# Substitutions in a nanobody against dihydroneopterin aldolase

Target, bacterial dihydroneopterin aldolase: MIKESRISIFVKSMRVNIRIGLHDFEKVAPQPVDVSVELFVGADYLKRVQAGGDVVDYAQIHDAVLAWEERDHVELIEAYLEELLGLGFGFQDVIAVRASISKPDIFEKAQGAGVEVFMRRADWF

Starting nanobody: EVQLVESGGGLVQTGDSLRLSCAASGSTDNISVVAWFRQAPGKQRELVARVFRETQIYYADFAKVRFTISRDTAKQTVYLQMSSLRPEDTAVYYCAVRKNLLAYWGQGTQVTVSS

Computed backbone of the complex, before any changes:
């Protein structure tokens, strides 16, 4: 089995406190979430950057997620995941995005629960 | 839930212009993507144009010069302005939106371009 070499740019396990969730007890106060974003780029990415092309800048992901701490309540994790997908696909070199948001404190006996998406650019409209 | 209703289709002649409208209703907050697709008889549905958050606009190659997508967020309406129409543009045109990772589709409006 032959697999292609891959390059990704990422922010992993970024902890922020945000107002999120469907349940009434979640709507009272912010809760911690762990946010991970992985931006996959094509094989020619490094050549394009060396030739003066745009860098896929993980600081833009970091800053966008940090800003969530100032927002009003959002019920669904999927709304934030869609935002991350759109931000990632705003970089022309990105061919796929993996993003996840996990609530580490929602269940006492679980390390966390949440939603993860892997989206190819071909499936993103 | 989001409901989409297209309008503005019809029979036109080669060279004509036509403006399609797509009215969005229901829970329309947090719509992140608006798009137009088309499907000609016997062919697969294909993307015509899309807008992400009013900042990223993509057009298929056949549409780049002749078609313009726009969005009026206050009216919750998406438009496709089509000019210099050709018989190859004959298709059912669908509007689509994405909200919270879910795609919602209209029922389509027929555009027929005669020679």
């Amino acid at each position: 089995m032959i697999k292609e070499s891959r390059i990704s740019i990422f922010v992993k396990s970024m902890r922020v406190n945000i107002r999120i969730g469907l349940h009434d007890f979640e709507k009272v106060a912010p809760q911690p979430v762990d946010v991970s974003v992985e931006l996959f780029v094509g094989a020619d990415y490094l050549k394009r950057v060396q030739a003066g092309g745009d860098v896929v800048d993980y600081a833009q992901i970091h800053d966008a997620v940090l800003a969530w701490e100032e927002r009003d309540h959002v019920e669904l994790i999927e709304a934030y995941l869609e935002e991350l997908l759109g931000l990632g696909f705003g970089f022309q070199d990105v061919i796929a995005v993996r993003a996840s948001i996990s609530k580490p404190d929602i269940f006492e006996k679980a390390q966390g629960a949440g939603v993860e998406v892997f989206m190819r650019r071909a499936d993103w409209f | 839930e989001v409901q989409l209703v297209e309008s503005g289709g019809g029979l036109v002649q080669t060279g004509d212009s036509l403006r399609l409208s797509c009215a969005a209703s229901g829970s329309t907050d947090n719509i992140s993507v608006v798009a137009w697709f088309r499907q000609a008889p016997g062919k697969q549905r294909e993307l015509v144009a899309r807008v992400f958050r009013e900042t990223q606009i993509y057009y298929a190659d056949f549409a780049k010069v002749r078609f313009t997508i726009s969005r009026d967020t206050a009216k919750q309406t998406v438009y496709l302005q089509m000019s210099s129409l050709r018989p190859e543009d004959t298709a059912v045109y669908y509007c689509a939106v994405r909200k919270n990772l879910l795609a919602y589709w209209g029922q389509g409006t027929q555009v027929t371009v005669s020679s």

The site comprised a helical stretch of the target around Glu82 and its C-terminal Trp124 and Phe125. Binder Ser32, Phe52, Arg53, Asn100 and Leu101 met the helix, while Val33, Ala35, Phe37, Ala96 and Ala103 surrounded target Phe125. Binder Arg98 spanned both patches. Numbering runs sequentially along each chain and follows no antibody scheme.

All structures and binding outcomes here were computed, and none came from an experiment.

## 1. Arg98→Lys

Predicted binding after Arg98→Lys in CDR3 was worse than that of the starting design, which remained the incumbent. Arginine had rested against target Glu82, Trp124 and Phe125, whereas the lysine candidate could not be placed reliably. Positive charge alone was apparently insufficient without arginine's broad, flat guanidinium group.

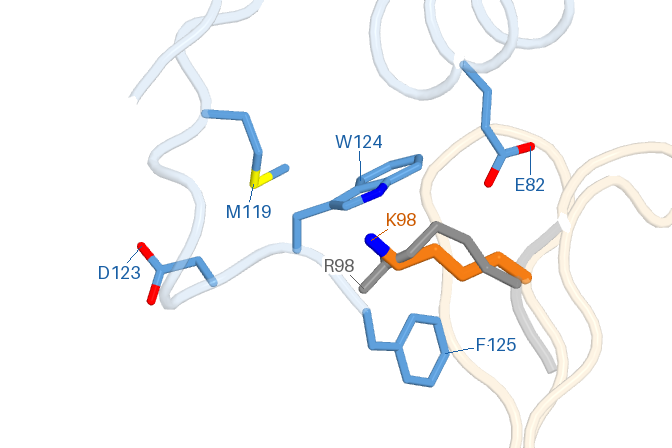
Arg98→Lys, with the old side chain gray, the new one orange, and target residues including Glu82, Trp124 and Phe125 blue. Dashes in these pictures mark polar contacts in a single prediction; the discussion ignores those that don't recur across predictions.

## 2. Phe52→Thr and Asn100→Met

The computed outcome for Phe52→Thr with Asn100→Met was a gain over the incumbent, and both were carried forward. In CDR2, Thr52 gave up phenylalanine's contact with target Gly86. In CDR3, position 100 traded a backbone hydrogen bond to target Glu82 for packing against Leu76, Glu78 and Ala79. Methionine's flexible, nonpolar chain plausibly suited that patch, although neither substitution was tested alone.

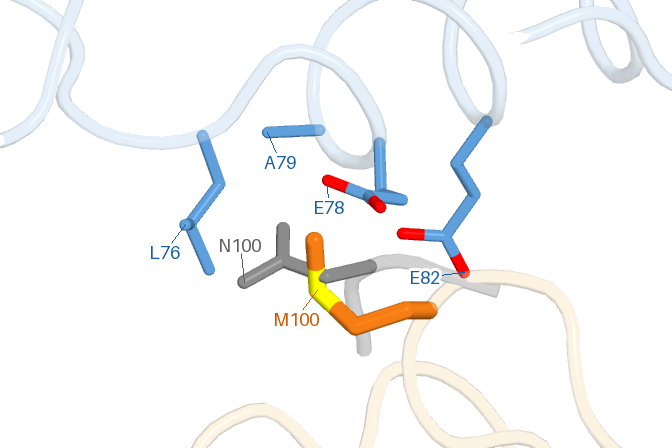
Asn100→Met beside target Leu76, Glu78, Ala79 and Glu82.

## 3. Arg50→Tyr

Once Arg50→Tyr was introduced in CDR2, the modelled interaction strengthened, and this candidate became the incumbent. Arginine had hydrogen-bonded to the backbone of target Phe125; tyrosine instead bonded to Gln92 and lay against Trp124. Binder Ser32 and Arg98 also gained packing against target Glu82, and Arg98 a hydrogen bond to the Trp124 backbone. A ring with a polar tip may have helped seat the surrounding interface.

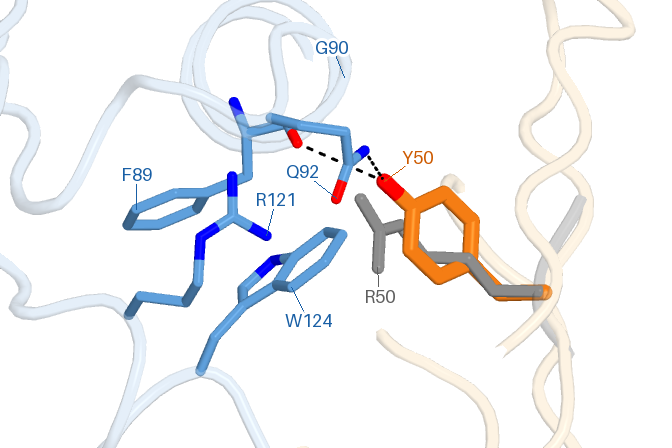
Arg50→Tyr near target Gln92 and Trp124, with the old binder laid onto the new pose.

## 4. Tyr50→Gly and Leu101→Phe

Tyr50→Gly with Leu101→Phe gave a much worse predicted binder. Gly50 lost the contacts with target Gln92 and Trp124, while Phe101 in CDR3 kept leucine's contacts and added Leu85. Binder Glu54 gained a salt bridge to target Arg71, but binder Ala35 and Met100 parted from Phe125 and Ala79, respectively. Either removal of the tyrosine ring or crowding at 101 could have been responsible.

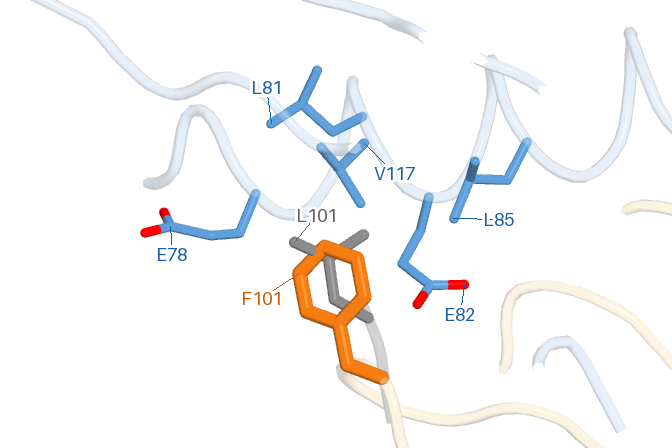
Leu101→Phe among target Glu78, Leu81, Glu82 and Leu85.

## 5. Val33→Tyr

The Val33→Tyr candidate was predicted to bind far less tightly than the incumbent. This CDR1 valine had sat against target Trp124 and Phe125, and no dependable arrangement emerged with tyrosine. The space beside those rings was probably too tight for another.

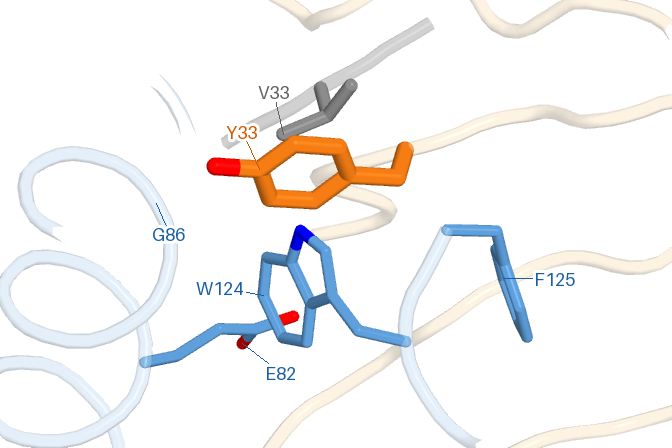
Val33→Tyr with target Glu82, Gly86, Trp124 and Phe125.

## 6. Ala103→Leu

Computed binding after Ala103→Leu in CDR3 was far worse than the incumbent's. Alanine had only grazed target Trp124 and Phe125, yet enlarging it left the complex without a trustworthy structure. Light contact did not seem to mean spare room for a branched side chain.

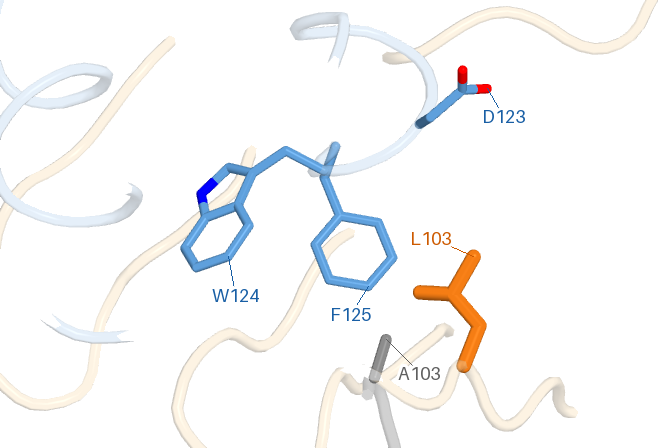
Ala103→Leu next to target Asp123, Trp124 and Phe125.

## 7. Tyr50→Phe and Arg53→Ile

Against the incumbent, the predicted outcome for Tyr50→Phe with Arg53→Ile was a loss. Phe50 touched target Phe89, Gly90 and Trp124 but had no hydroxyl to bond with Gln92. Ile53, also in CDR2, surrendered the salt bridge to target Glu83 and found no lasting partner. These polar interactions disappeared together, so the cost could not be assigned to either.

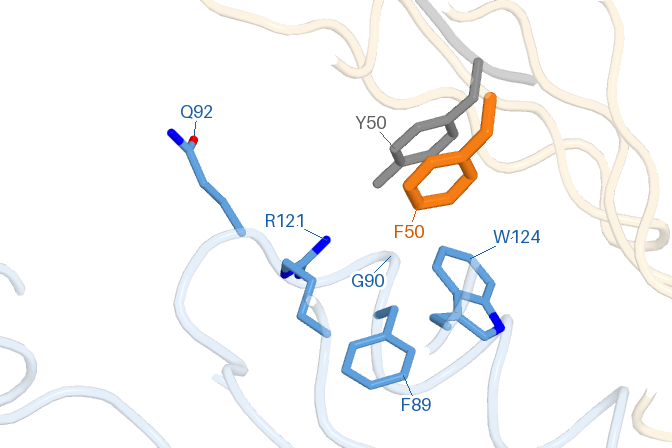
Tyr50→Phe near target Phe89, Gly90, Gln92 and Trp124.

## 8. Leu101→Tyr

With Leu101→Tyr in place, the modelled interaction weakened sharply. Leucine had nestled among target Glu78, Leu81 and Glu82, with a backbone hydrogen bond to Glu82. The tyrosine candidate could not be positioned with confidence. A rigid ring may have fitted this part of the helix poorly, consistent with the earlier candidate carrying Phe101.

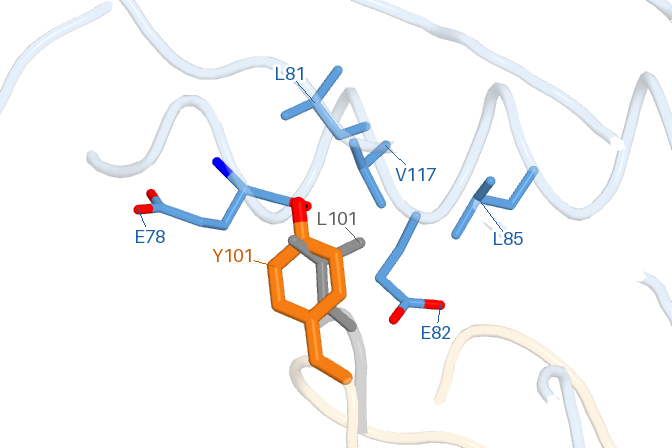
Leu101→Tyr alongside target Glu78, Leu81, Glu82 and Leu85.

## 9. Ser32→Asn

Ser32→Asn in CDR1 brought no appreciable change in predicted binding, and serine was retained. Asparagine still touched target Glu82 but lost the hydrogen bond to it, suggesting that this bond contributed little. Elsewhere, binder Arg53 came close to target Arg71, another positive charge.

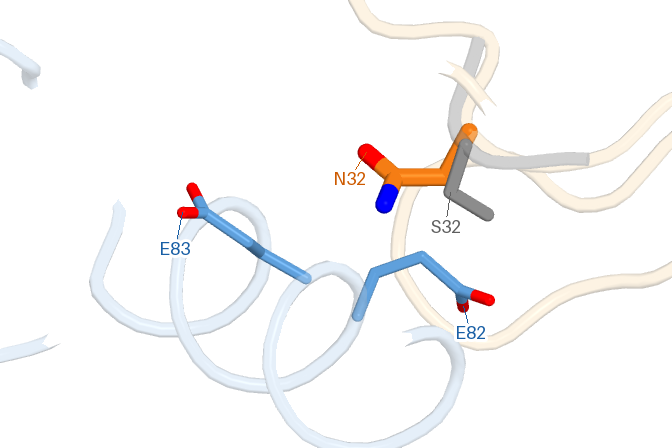
Ser32→Asn beside target Glu82 and Glu83.

## 10. Thr52→Phe

The Thr52→Phe candidate was computed to bind more tightly than the incumbent and replaced it. Threonine had made no consistent contact, while the restored phenylalanine covered target Glu83, Gly86 and Leu87. Glycine's lack of a side chain likely left a shallow hollow for the ring. By inference, candidate 2 had owed its gain to Met100. Binder Arg53 again approached target Arg71.

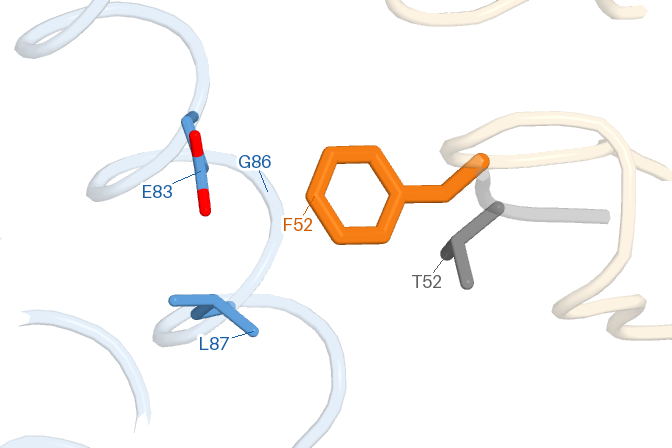
Thr52→Phe with target Glu83, Gly86 and Leu87.

## 11. Arg53→Gly

Predicted binding after Arg53→Gly was better than that of the incumbent, and the substitution was kept. Arginine had formed a salt bridge with target Glu83 while lying near Arg71. Glycine engaged neither, and binder Ala103 settled against target Phe125. Relief of charge repulsion, or greater freedom in the loop, may have outweighed the lost bridge.

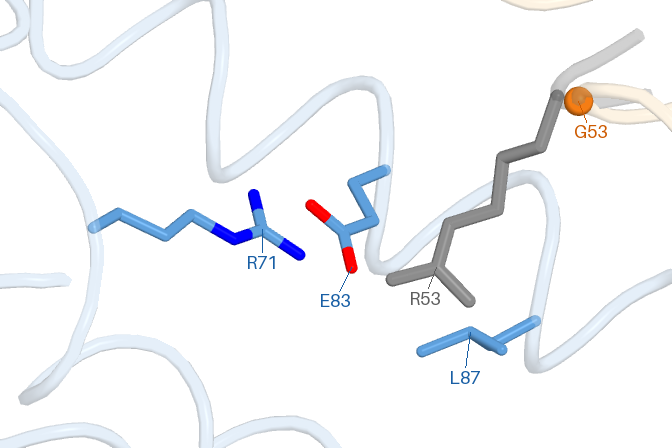
Arg53→Gly near target Arg71, Glu83 and Leu87.

## 12. Tyr50→Arg

The modelled outcome for the reversion Tyr50→Arg was a large loss. In the incumbent, tyrosine now hydrogen-bonded to the backbone of target Phe89 and leaned on Trp124. Arginine touched Trp124 and Phe125 and bonded to the latter's backbone. However, binder Phe52 lost target Leu87, binder Tyr58 lost Gln92, and binder Arg98 lost its bond to the Trp124 backbone. Tyrosine thus appeared to support its neighbours' contacts.

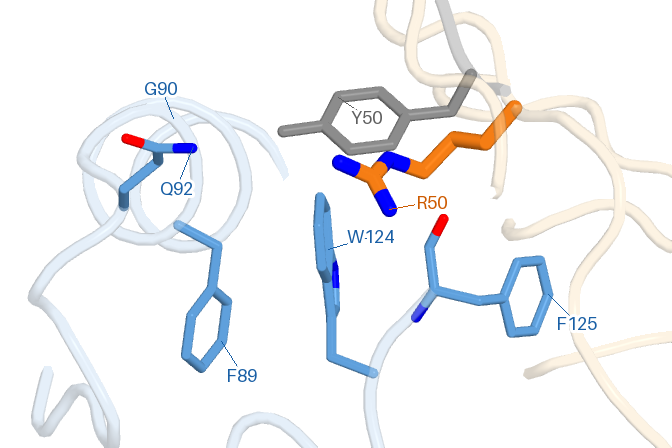
Tyr50→Arg among target Phe89, Gln92, Trp124 and Phe125.

## 13. Phe52→Trp

Once Phe52→Trp was introduced, the predicted interaction weakened greatly. Tryptophan met the same target residues, Glu83, Gly86 and Leu87, although binder Ala103 slipped off target Phe125. The larger ring may have strained the fit, but the contacts did not explain so large a loss.

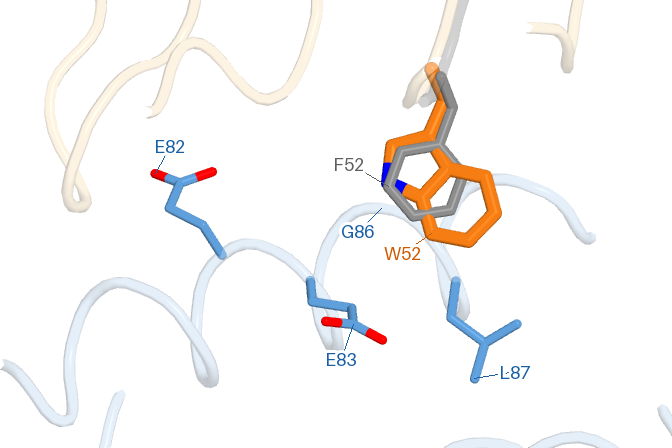
Phe52→Trp beside target Glu82, Glu83, Gly86 and Leu87.

## 14. Tyr50→Asn

Tyr50→Asn yielded a far worse binder in the prediction. Asparagine bonded to the backbone of target Trp124 instead of Phe89 and touched Phe125. Binder Phe52 moved from target Leu87 toward Glu82 and Trp124, and binder Gln56 gained a bond to the Gly86 backbone. Binder Arg98, however, lost its packing and salt bridge with Glu82. The shorter side chain seemingly could not preserve the arrangement that tyrosine supported.

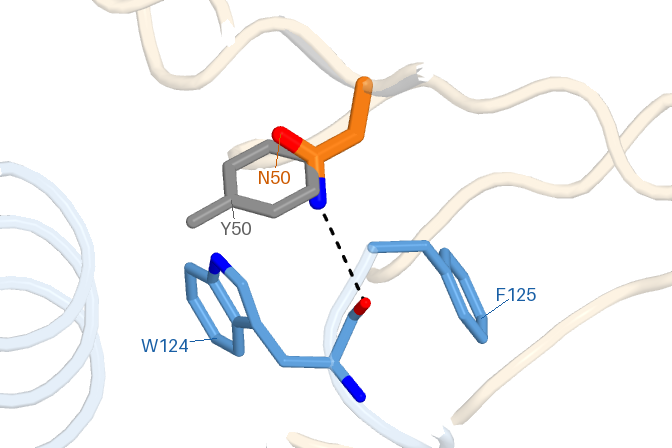
Tyr50→Asn near target Trp124 and Phe125, with the old binder laid onto the new pose.

## 15. Phe52→Glu

The Phe52→Glu candidate was predicted to bind much less tightly than the incumbent. Without the ring over target Glu83, Gly86 and Leu87, no reliable complex emerged. A carboxylate was probably costly to bury there and may have been repelled by target Glu82 and Glu83.

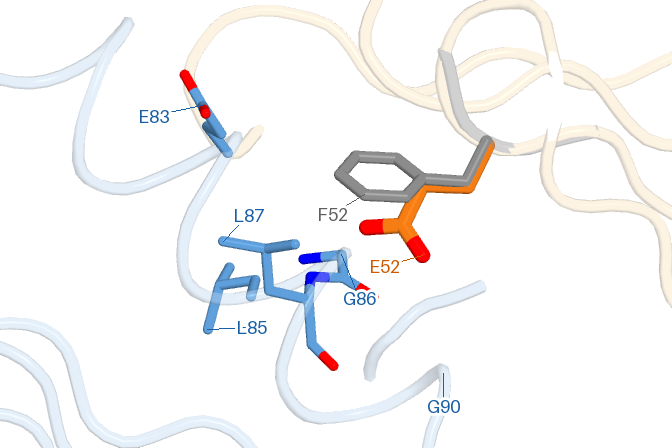
Phe52→Glu near target Glu83, Gly86 and Leu87, with the variant laid onto the earlier design's pose.

## 16. Arg98→Tyr

Modelled binding after Arg98→Tyr was far worse than that of the incumbent. Tyrosine touched target Glu82, Gly86 and Trp124 but lacked arginine's Glu82 salt bridge, Trp124 backbone bond and Phe125 contact. The binder shifted, bringing its Arg45 and Glu46 to the target and pulling its Val33 off Trp124 and Phe125. Like lysine, tyrosine apparently supplied only part of arginine's combination of charge, flatness and hydrogen bonding.

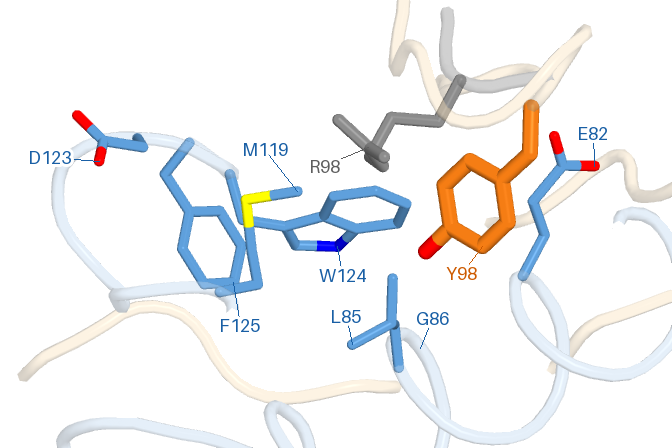
Arg98→Tyr with target Glu82, Gly86, Trp124 and Phe125.

## The final design and what the predictions favored

Candidate 11 was the best overall, with far better predicted binding than the start and a confidently modelled interface. It carried Arg50→Tyr, Arg53→Gly and Asn100→Met, with the original Phe52 restored.

Final nanobody: EVQLVESGGGLVQTGDSLRLSCAASGSTDNISVVAWFRQAPGKQRELVAYVFGETQIYYADFAKVRFTISRDTAKQTVYLQMSSLRPEDTAVYYCAVRKMLLAYWGQGTQVTVSS

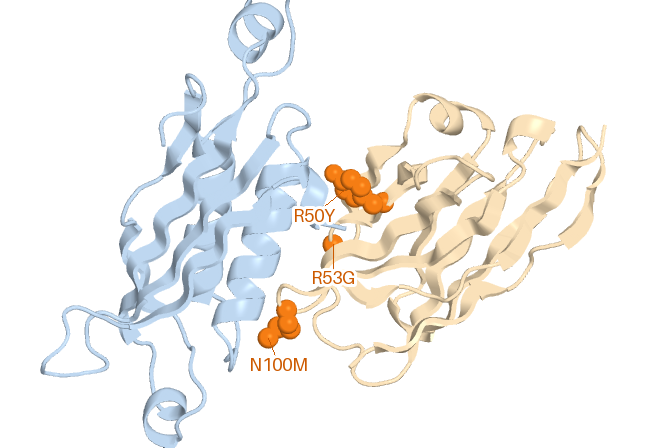
The whole final complex, with the target pale blue, the binder pale orange and the side chains that differ from the start as orange spheres.

The predictions favored a binder that held the target's helix and aromatic C-terminus together. On the binder, that meant arginine at 98 to link target Glu82 with Trp124 and Phe125, and tyrosine at 50 to combine ring packing with a hydrogen bond. Along the helix, they favored phenylalanine at 52 over target Gly86, leucine at 101 against Leu81 and, less directly shown, methionine at 100 by Leu76 and Ala79.

Compact side chains were preferred at binder positions 33 and 103, which enclosed target Phe125 along with binder Ala35, Phe37, Ala96 and Trp105. The predictions argued against extra bulk at 33, 52, 101 or 103 and against an acid at 52. At 53, near target Arg71, they favored glycine over arginine, even at the price of a salt bridge.